# Changing a nanobody against PTS lactose/cellobiose transporter subunit IIA

Our target was PTS lactose/cellobiose transporter subunit IIA, from Gammaproteobacteria.

Target sequence: MDNSEMEGLLIELITNAGEARSCAMQALYTARENKWQEVDECLRQAKQAVREAHKIQTRLIGMDEGEGKVKVTLITVHAQDHLMNALLCLDLAEEIIVLRKEIAVSQ

Starting nanobody, numbered sequentially along the chain: QVQLAESGGGLVQPGGSLRLSCSASGGFKGFEEMGWYRQAPGKQRELVASIRLTRDGSTNYADSVKGRFTISRDNVEKRVYLEMNNLKPEDTAVYYCNAETRFDEYWGQGTQVTVSS

The two are predicted to dock like this:
Amino acid sequence: MDNSEMEGLLIELITNAGEARSCAMQALYTARENKWQEVDECLRQAKQAVREAHKIQTRLIGMDEGEGKVKVTLITVHAQDHLMNALLCLDLAEEIIVLRKEIAVSQ
Amino acid sequence: QVQLAESGGGLVQPGGSLRLSCSASGGFKGFEEMGWYRQAPGKQRELVASIRLTRDGSTNYADSVKGRFTISRDNVEKRVYLEMNNLKPEDTAVYYCNAETRFDEYWGQGTQVTVSS
Repeated sequence: MDNSEMEGLLIELITNAGEARSCAMQALYTARENKWQEVDECLRQAKQAVREAHKIQTRLIGMDEGEGKVKVTLITVHAQDHLMNALLCLDLAEEIIVLRKEIAVSQ
Repeated sequence: QVQLAESGGGLVQPGGSLRLSCSASGGFKGFEEMGWYRQAPGKQRELVASIRLTRDGSTNYADSVKGRFTISRDNVEKRVYLEMNNLKPEDTAVYYCNAETRFDEYWGQGTQVTVSS
């Protein structure tokens, strides 16, 4: 595997994970204002970024061939941290948004 | 591999009704949201209606169909339906079923709906 190709994939993974987390957080901020259509758009953008990040992770798994062919470095671990953070943030954001909707309806 | 199958399209007069159905091979396993998109000739594909299969089960509708279309799910039959009432010529399009999992998105092959007198 080419080191330049690997670095490019990891940067793209981090970028998409960061976008997913940013959009999830924007959905939460927007939910404070009860702008539910904008919240839905933010969530759709977050989910799209997750899909892009996941495509890259799937490619890395394919390159590894289940045999450790992809060298694990600090930057590889760092990229994984970003993806896992984004996934958890999105899951929690969606639950908090459900709660906010229930509160808004009861008022 | 997930396959979505649409049914219920056809020719109908203005003011008429149709019910679209979408089934998924293997049921709803892993699905978080399903919905309907449509594409008229020369136009971009647009969201018509969606329903969340997890969490609160919320629905979303395009402004052009609110009050006329209803999306619903049947957990026993593992189907999602689009009830289309008071159909108008501008509703003429190919309607596509869409399903989303956490990491993937799937599309049906589409079903033609034609509203013409």

Every structure and binding outcome you will meet here was predicted by computation, and none was measured.

## Step 1: T101A

We began with a change in the binder's CDR3, T101A, and the predicted outcome for binding was about the same. The threonine had no steady contact with the target, and the alanine only brushed target R51. Elsewhere, binder R55 stopped packing against target E95. The threonine side chain apparently contributed little here, and we kept the starting design.

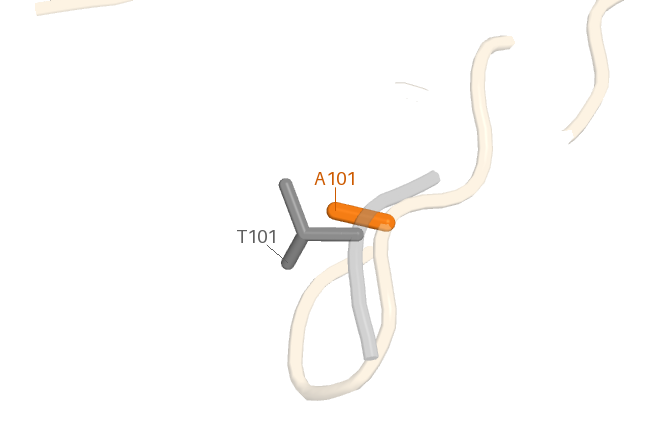
T101A is shown with no target residue near enough to draw; in these close-ups the old side chain is gray, the new one orange and target residues blue. These views use one predicted model apiece and draw its polar contacts as dashes; some don't hold up in repeat predictions, and the text doesn't count them.

## Step 2: E100N/F103R

Now, when it came to E100N/F103R, predicted binding got worse. In CDR3, E100 had packed against target R51 and formed a salt bridge with it, while F103 had rested on target V50, H54 and L87. The variant could not be placed on the target with confidence. It had given up a charge pair and a hydrophobic contact together, so either might have mattered. We dropped it.

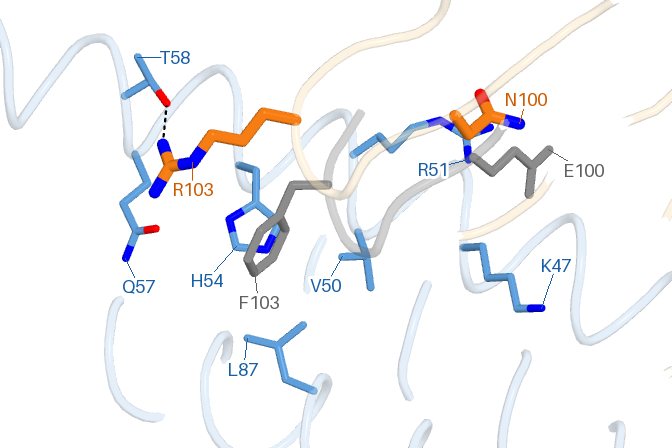
E100N/F103R is shown with target K47, V50, R51, H54 and L87 among its neighbors.

## Step 3: F103I

Our calculations indicated that F103I, on its own, disfavored complex formation. The phenylalanine's packing on target V50, H54 and L87 gave way to no reliable pose at all. Notice that isoleucine is hydrophobic too. That suggested the patch needed something more, perhaps the reach and flat face of an aromatic ring.

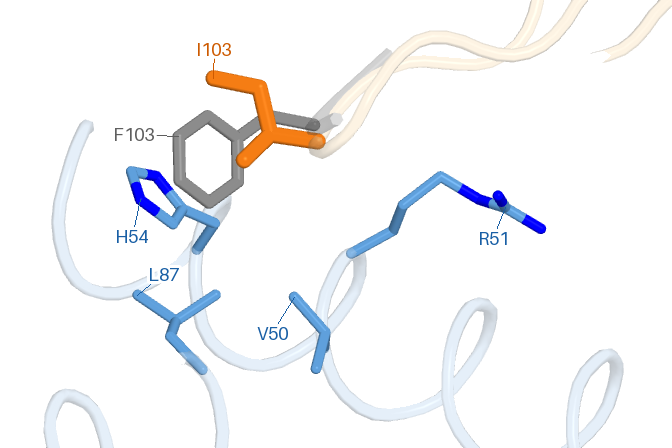
F103I is shown beside target V50, R51, H54 and L87.

## Step 4: F103T

Consider F103T. Relative to the best design so far, still the starting one, predicted affinity was lowered. Again the binding arrangement became uncertain. Threonine is small, branched and partly polar, and it probably could not cover the surface that the ring had covered on target V50, H54 and L87.

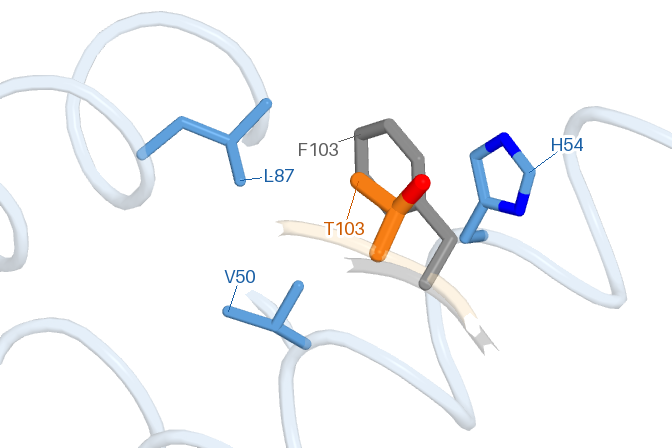
F103T is shown with target V50, H54 and L87.

## Step 5: E100Q/F103N

As for E100Q/F103N, the binder ended up binding worse in the model. Glutamine kept roughly the shape of E100 but removed the charge that had paired with target R51, and asparagine put a polar amide where the ring had been. With no trustworthy pose, we had no new contacts to inspect, and we could not divide the cost between the changes.

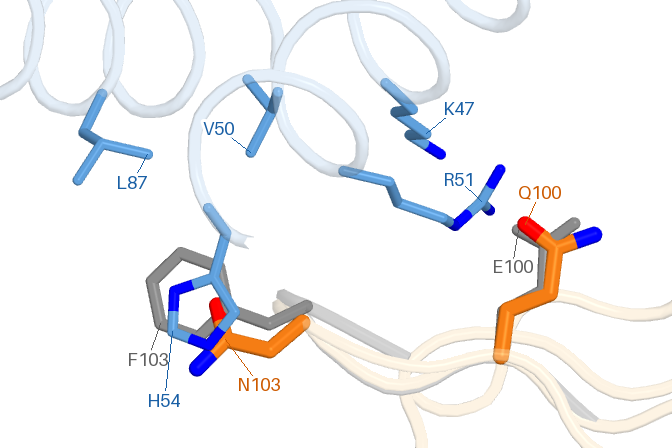
The E100Q/F103N variant is laid onto the earlier design's pose, near target K47, V50, R51, H54 and L87.

## Step 6: R102F/F103S

The R102F/F103S mutation compromised predicted affinity. Binder R102 had packed on target L87 and made a salt bridge with target D91. This variant lost that positive charge and effectively moved the phenylalanine back by one residue, and it found no convincing placement. A ring next door evidently did not make up for what was removed.

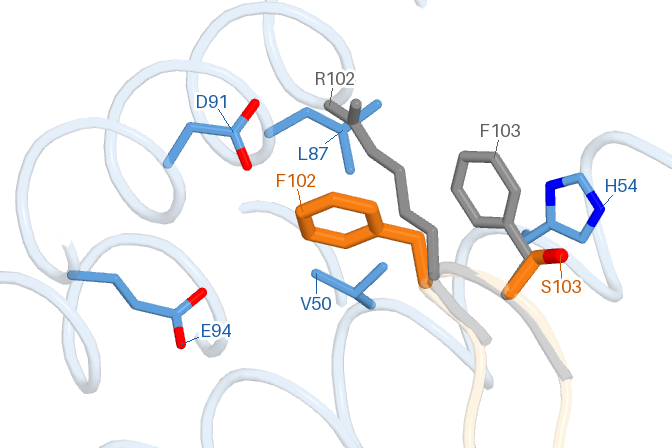
The R102F/F103S variant is laid onto the earlier design's pose, with target V50, H54, L87, D91 and E94.

## Step 7: F103N

Next the binder received F103N alone, and the computed outcome was a decline in binding. The pose was once more unresolved, although E100 was intact. So this change from step 5 was enough to do harm by itself, presumably because a short amide is a poor partner for target V50 and L87. The starting design remained our best so far.

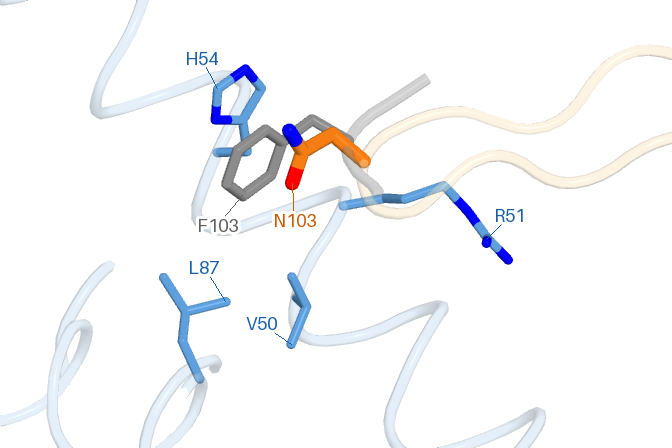
F103N is shown next to target V50, R51, H54 and L87.

## Step 8: G57H/E100G

When it came to G57H/E100G, predicted binding got better. Position 57, in CDR2, had no steady target contact as either glycine or histidine. At position 100, the salt bridge and packing with target R51 dwindled to a light touch, but the backbone of binder T101 gained a hydrogen bond to that same arginine.

Perhaps glycine let the loop settle differently, though we could not separate its effect from that of the histidine. What we did learn was that the E100 salt bridge was dispensable. We carried both changes forward.

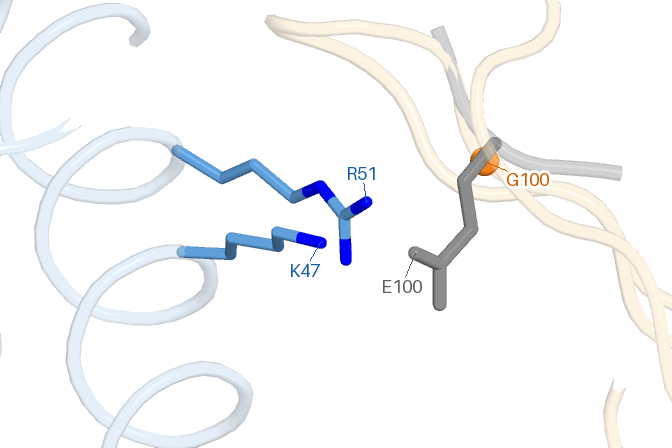
E100G is shown with target K47 and R51.

## Step 9: G100Y/D104E

The calculations indicated that G100Y/D104E disfavored complex formation relative to that new best. The tyrosine packed against target K47, and the longer acid at 104 grazed target H54 as well as R51. Meanwhile, the T101 backbone lost its hydrogen bond to target R51, and binder R52 came close to target K47, positive against positive.

You might blame those last effects, but the cause remained open. Added packing had not been enough, and we kept neither change.

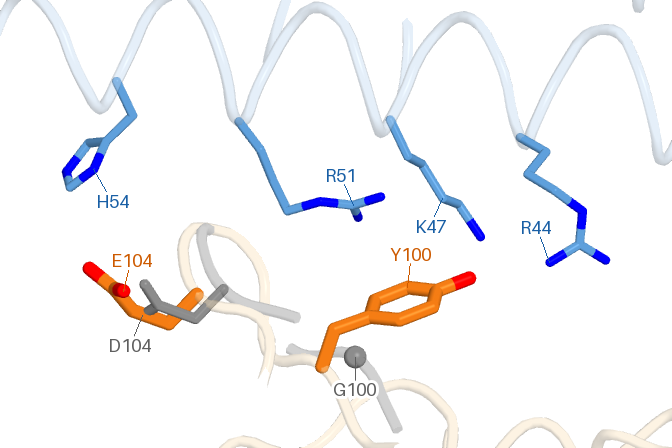
G100Y/D104E is shown among target R44, K47, R51 and H54.

## Step 10: R52G/D104S

Now consider R52G/D104S. Compared with the best design so far, modelled affinity was lowered. Binder R52, in CDR2, had sat near the like charge of target K101, and the glycine made no steady contact. Position 104 only skimmed target R51, before and after.

Removing a repulsion sounds helpful, so the contacts did not explain this result. Glycine may have loosened CDR2, or the negative charge at 104 may have been useful near R51. We set the pair aside.

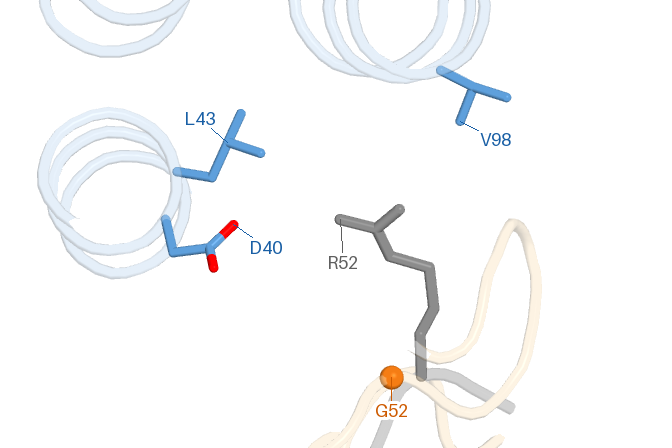
R52G is shown with target D40, L43 and V98.

## Step 11: E33D/G100E

As for E33D/G100E, the binder was predicted to bind about as well as before. In CDR1, the shorter aspartate kept the salt bridge to target K47. Restoring E100 restored its salt bridge to target R51, while the T101 backbone hydrogen bond disappeared. Binder K66 gained a hydrogen bond to target Q37, and binder R52 approached the like-charged target K47.

This looked like an even trade, and it warned us against blaming step 9 on the lost hydrogen bond alone. The step 8 design stayed in place.

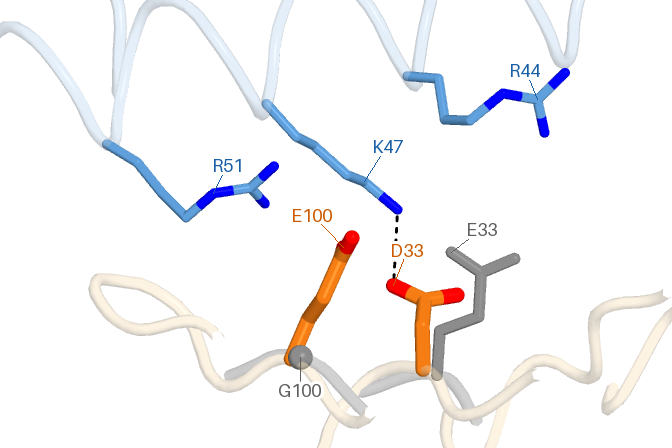
E33D/G100E is shown with target R44, K47 and R51.

## Step 12: H57S/T101G

The H57S/T101G mutation weakened predicted affinity. Neither residue at 57 touched the target steadily, and glycine at 101 preserved the backbone hydrogen bond to target R51. The visible loss lay elsewhere, as binder D56 stopped packing on target V98. An indirect effect on loop shape was plausible, particularly with consecutive glycines in CDR3, but we could not assign it to either change. Both were discarded.

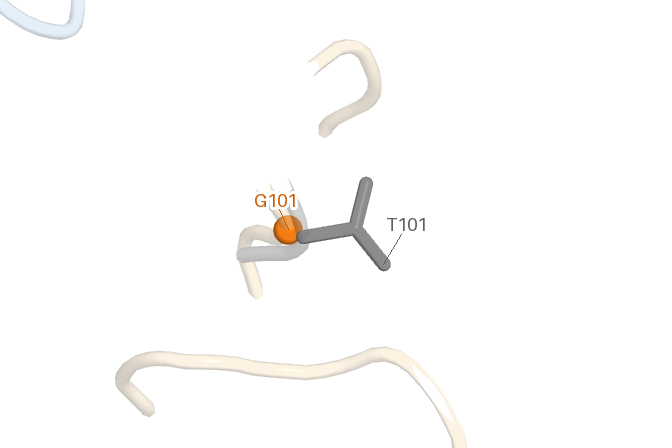
T101G is shown, with no target residue within drawing distance.

## Step 13: D56W

A single change was then made in CDR2, D56W, and the predicted outcome for binding was a large improvement. The aspartate had packed only on target V98. The tryptophan packed on target L43, E94, I97, V98 and K101, and hydrogen-bonded to target D40.

Why might it have suited this spot? Its broad ring system can cover hydrophobic residues and the carbon stems of charged ones, while its ring NH can donate a hydrogen bond. The change also removed a negative charge near acidic target residues.

The surroundings shifted too. Binder E32 left the like-charged target E94 and formed a salt bridge with target K47, and binder S50 gained a hydrogen bond to target R44. Binder R52 exchanged one positive target neighbor, K101, for another, K47. This became the best design so far.

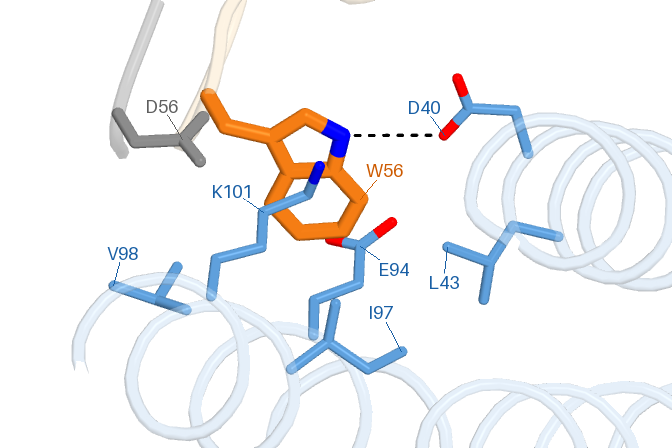
D56W is shown among target D40, L43, E94, I97, V98 and K101.

## Step 14: R55N/F103E

When it came to R55N/F103E, predicted binding got far worse. Binder R55 had formed salt bridges with target D91, E94 and E95 and packed on E94, E95 and V98. Asparagine removed its charge, while glutamate brought a charge to the largely hydrophobic site of F103. Even with W56 present, no dependable pose emerged. That fitted the earlier F103 results, but left the cost of R55N unknown, and we went back to the step 13 design.

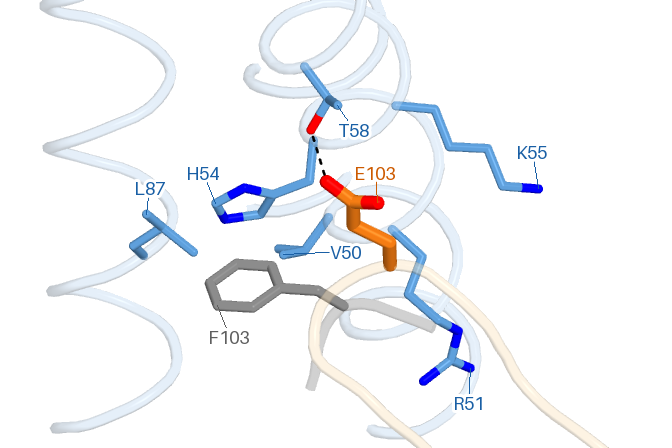
F103E is shown with nearby target residues including V50, R51, H54 and L87.

## Step 15: R55K/T101A

Our calculations indicated that R55K/T101A favored complex formation. Lysine kept the salt bridges to target E94 and E95, while giving up the one to D91 and the arginine's packing. Alanine kept the backbone hydrogen bond to target R51. Binder R102 moved away from the like charge of target K47, but also lost packing on target L90 and a salt bridge with target E94.

With so much lost, the contacts did not readily explain the gain, although the relieved repulsion may have helped. T101A had been neutral in step 1, but in a different background, so we could not credit lysine alone. Both changes were carried forward.

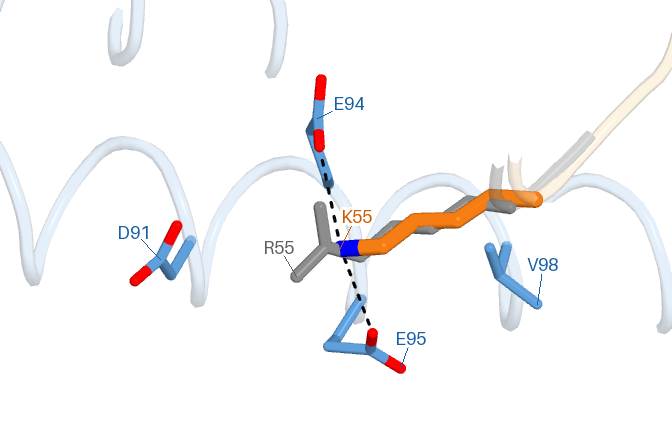
R55K is shown beside target D91, E94, E95 and V98.

## Step 16: E33D/R52D

Consider E33D/R52D. Against the best design so far, predicted affinity was sharply lowered. By now binder E33 had a salt bridge with target R44, whereas the aspartate only grazed target K47 and R51. Binder R52, though close to target K47, had a salt bridge with target E94, and its replacement made no steady contact.

The damage spread. Binder K55 lost its salt bridge to target E94, and binder W56 and N60 lost their hydrogen bonds to target D40. Binder E32 came near the like-charged target E94. New salt bridges from binder R102 to target E94 and binder E105 to target R51 did not compensate.

Reversing a charge beside an acidic patch was the likelier culprit, since E33D had been tolerated in step 11. But E33 had a different partner then, so this remained an inference. We kept neither change.

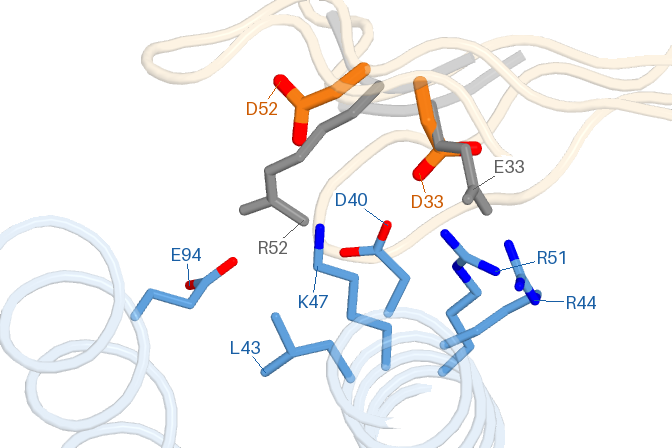
E33D/R52D is shown with target D40, L43, R44, K47, R51 and E94.

## What this target wants from a binder

The best design overall came from step 15 and carried R55K/D56W/G57H/E100G/T101A. It had a confidently modelled interface and was predicted to bind far better than the start.

Final sequence: QVQLAESGGGLVQPGGSLRLSCSASGGFKGFEEMGWYRQAPGKQRELVASIRLTKWHSTNYADSVKGRFTISRDNVEKRVYLEMNNLKPEDTAVYYCNAGARFDEYWGQGTQVTVSS

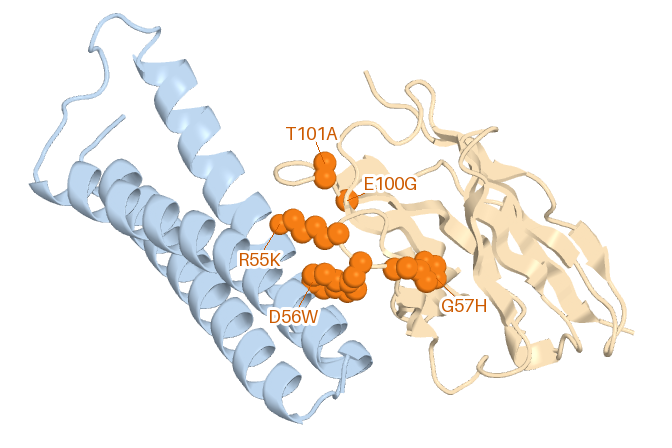
The whole final complex is shown with the target pale blue, the binder pale orange and the side chains that differ from the start as orange spheres.

So what should you take away? The predictions favored aromatic anchors on the target's helices. One was binder W56, covering target L43, I97 and V98 and hydrogen-bonding to D40, and it brought the one large gain. The other was binder F103, on target V50, H54 and L87.

Around them, the favored design matched charges. Binder R52, K55 and R102 met the target's acidic D91, E94 and E95, while binder E32 and E33 paired with target K47 and R44, respectively. Binder S50 hydrogen-bonded to target R44, and binder S58 and N60 to target D40, although most of these supporting residues were never tested alone. Target R51 was held by the binder's backbone at 101 and 104 and by packing from E105, with small residues at 100 and 101 and no need for a salt bridge from 100.

The predictions argued most clearly against replacing F103, where even isoleucine fell short. More tentatively, because these changes came in pairs, they argued against glycine or aspartate at binder position 52, tyrosine at 100, and serine at 57 together with glycine at 101.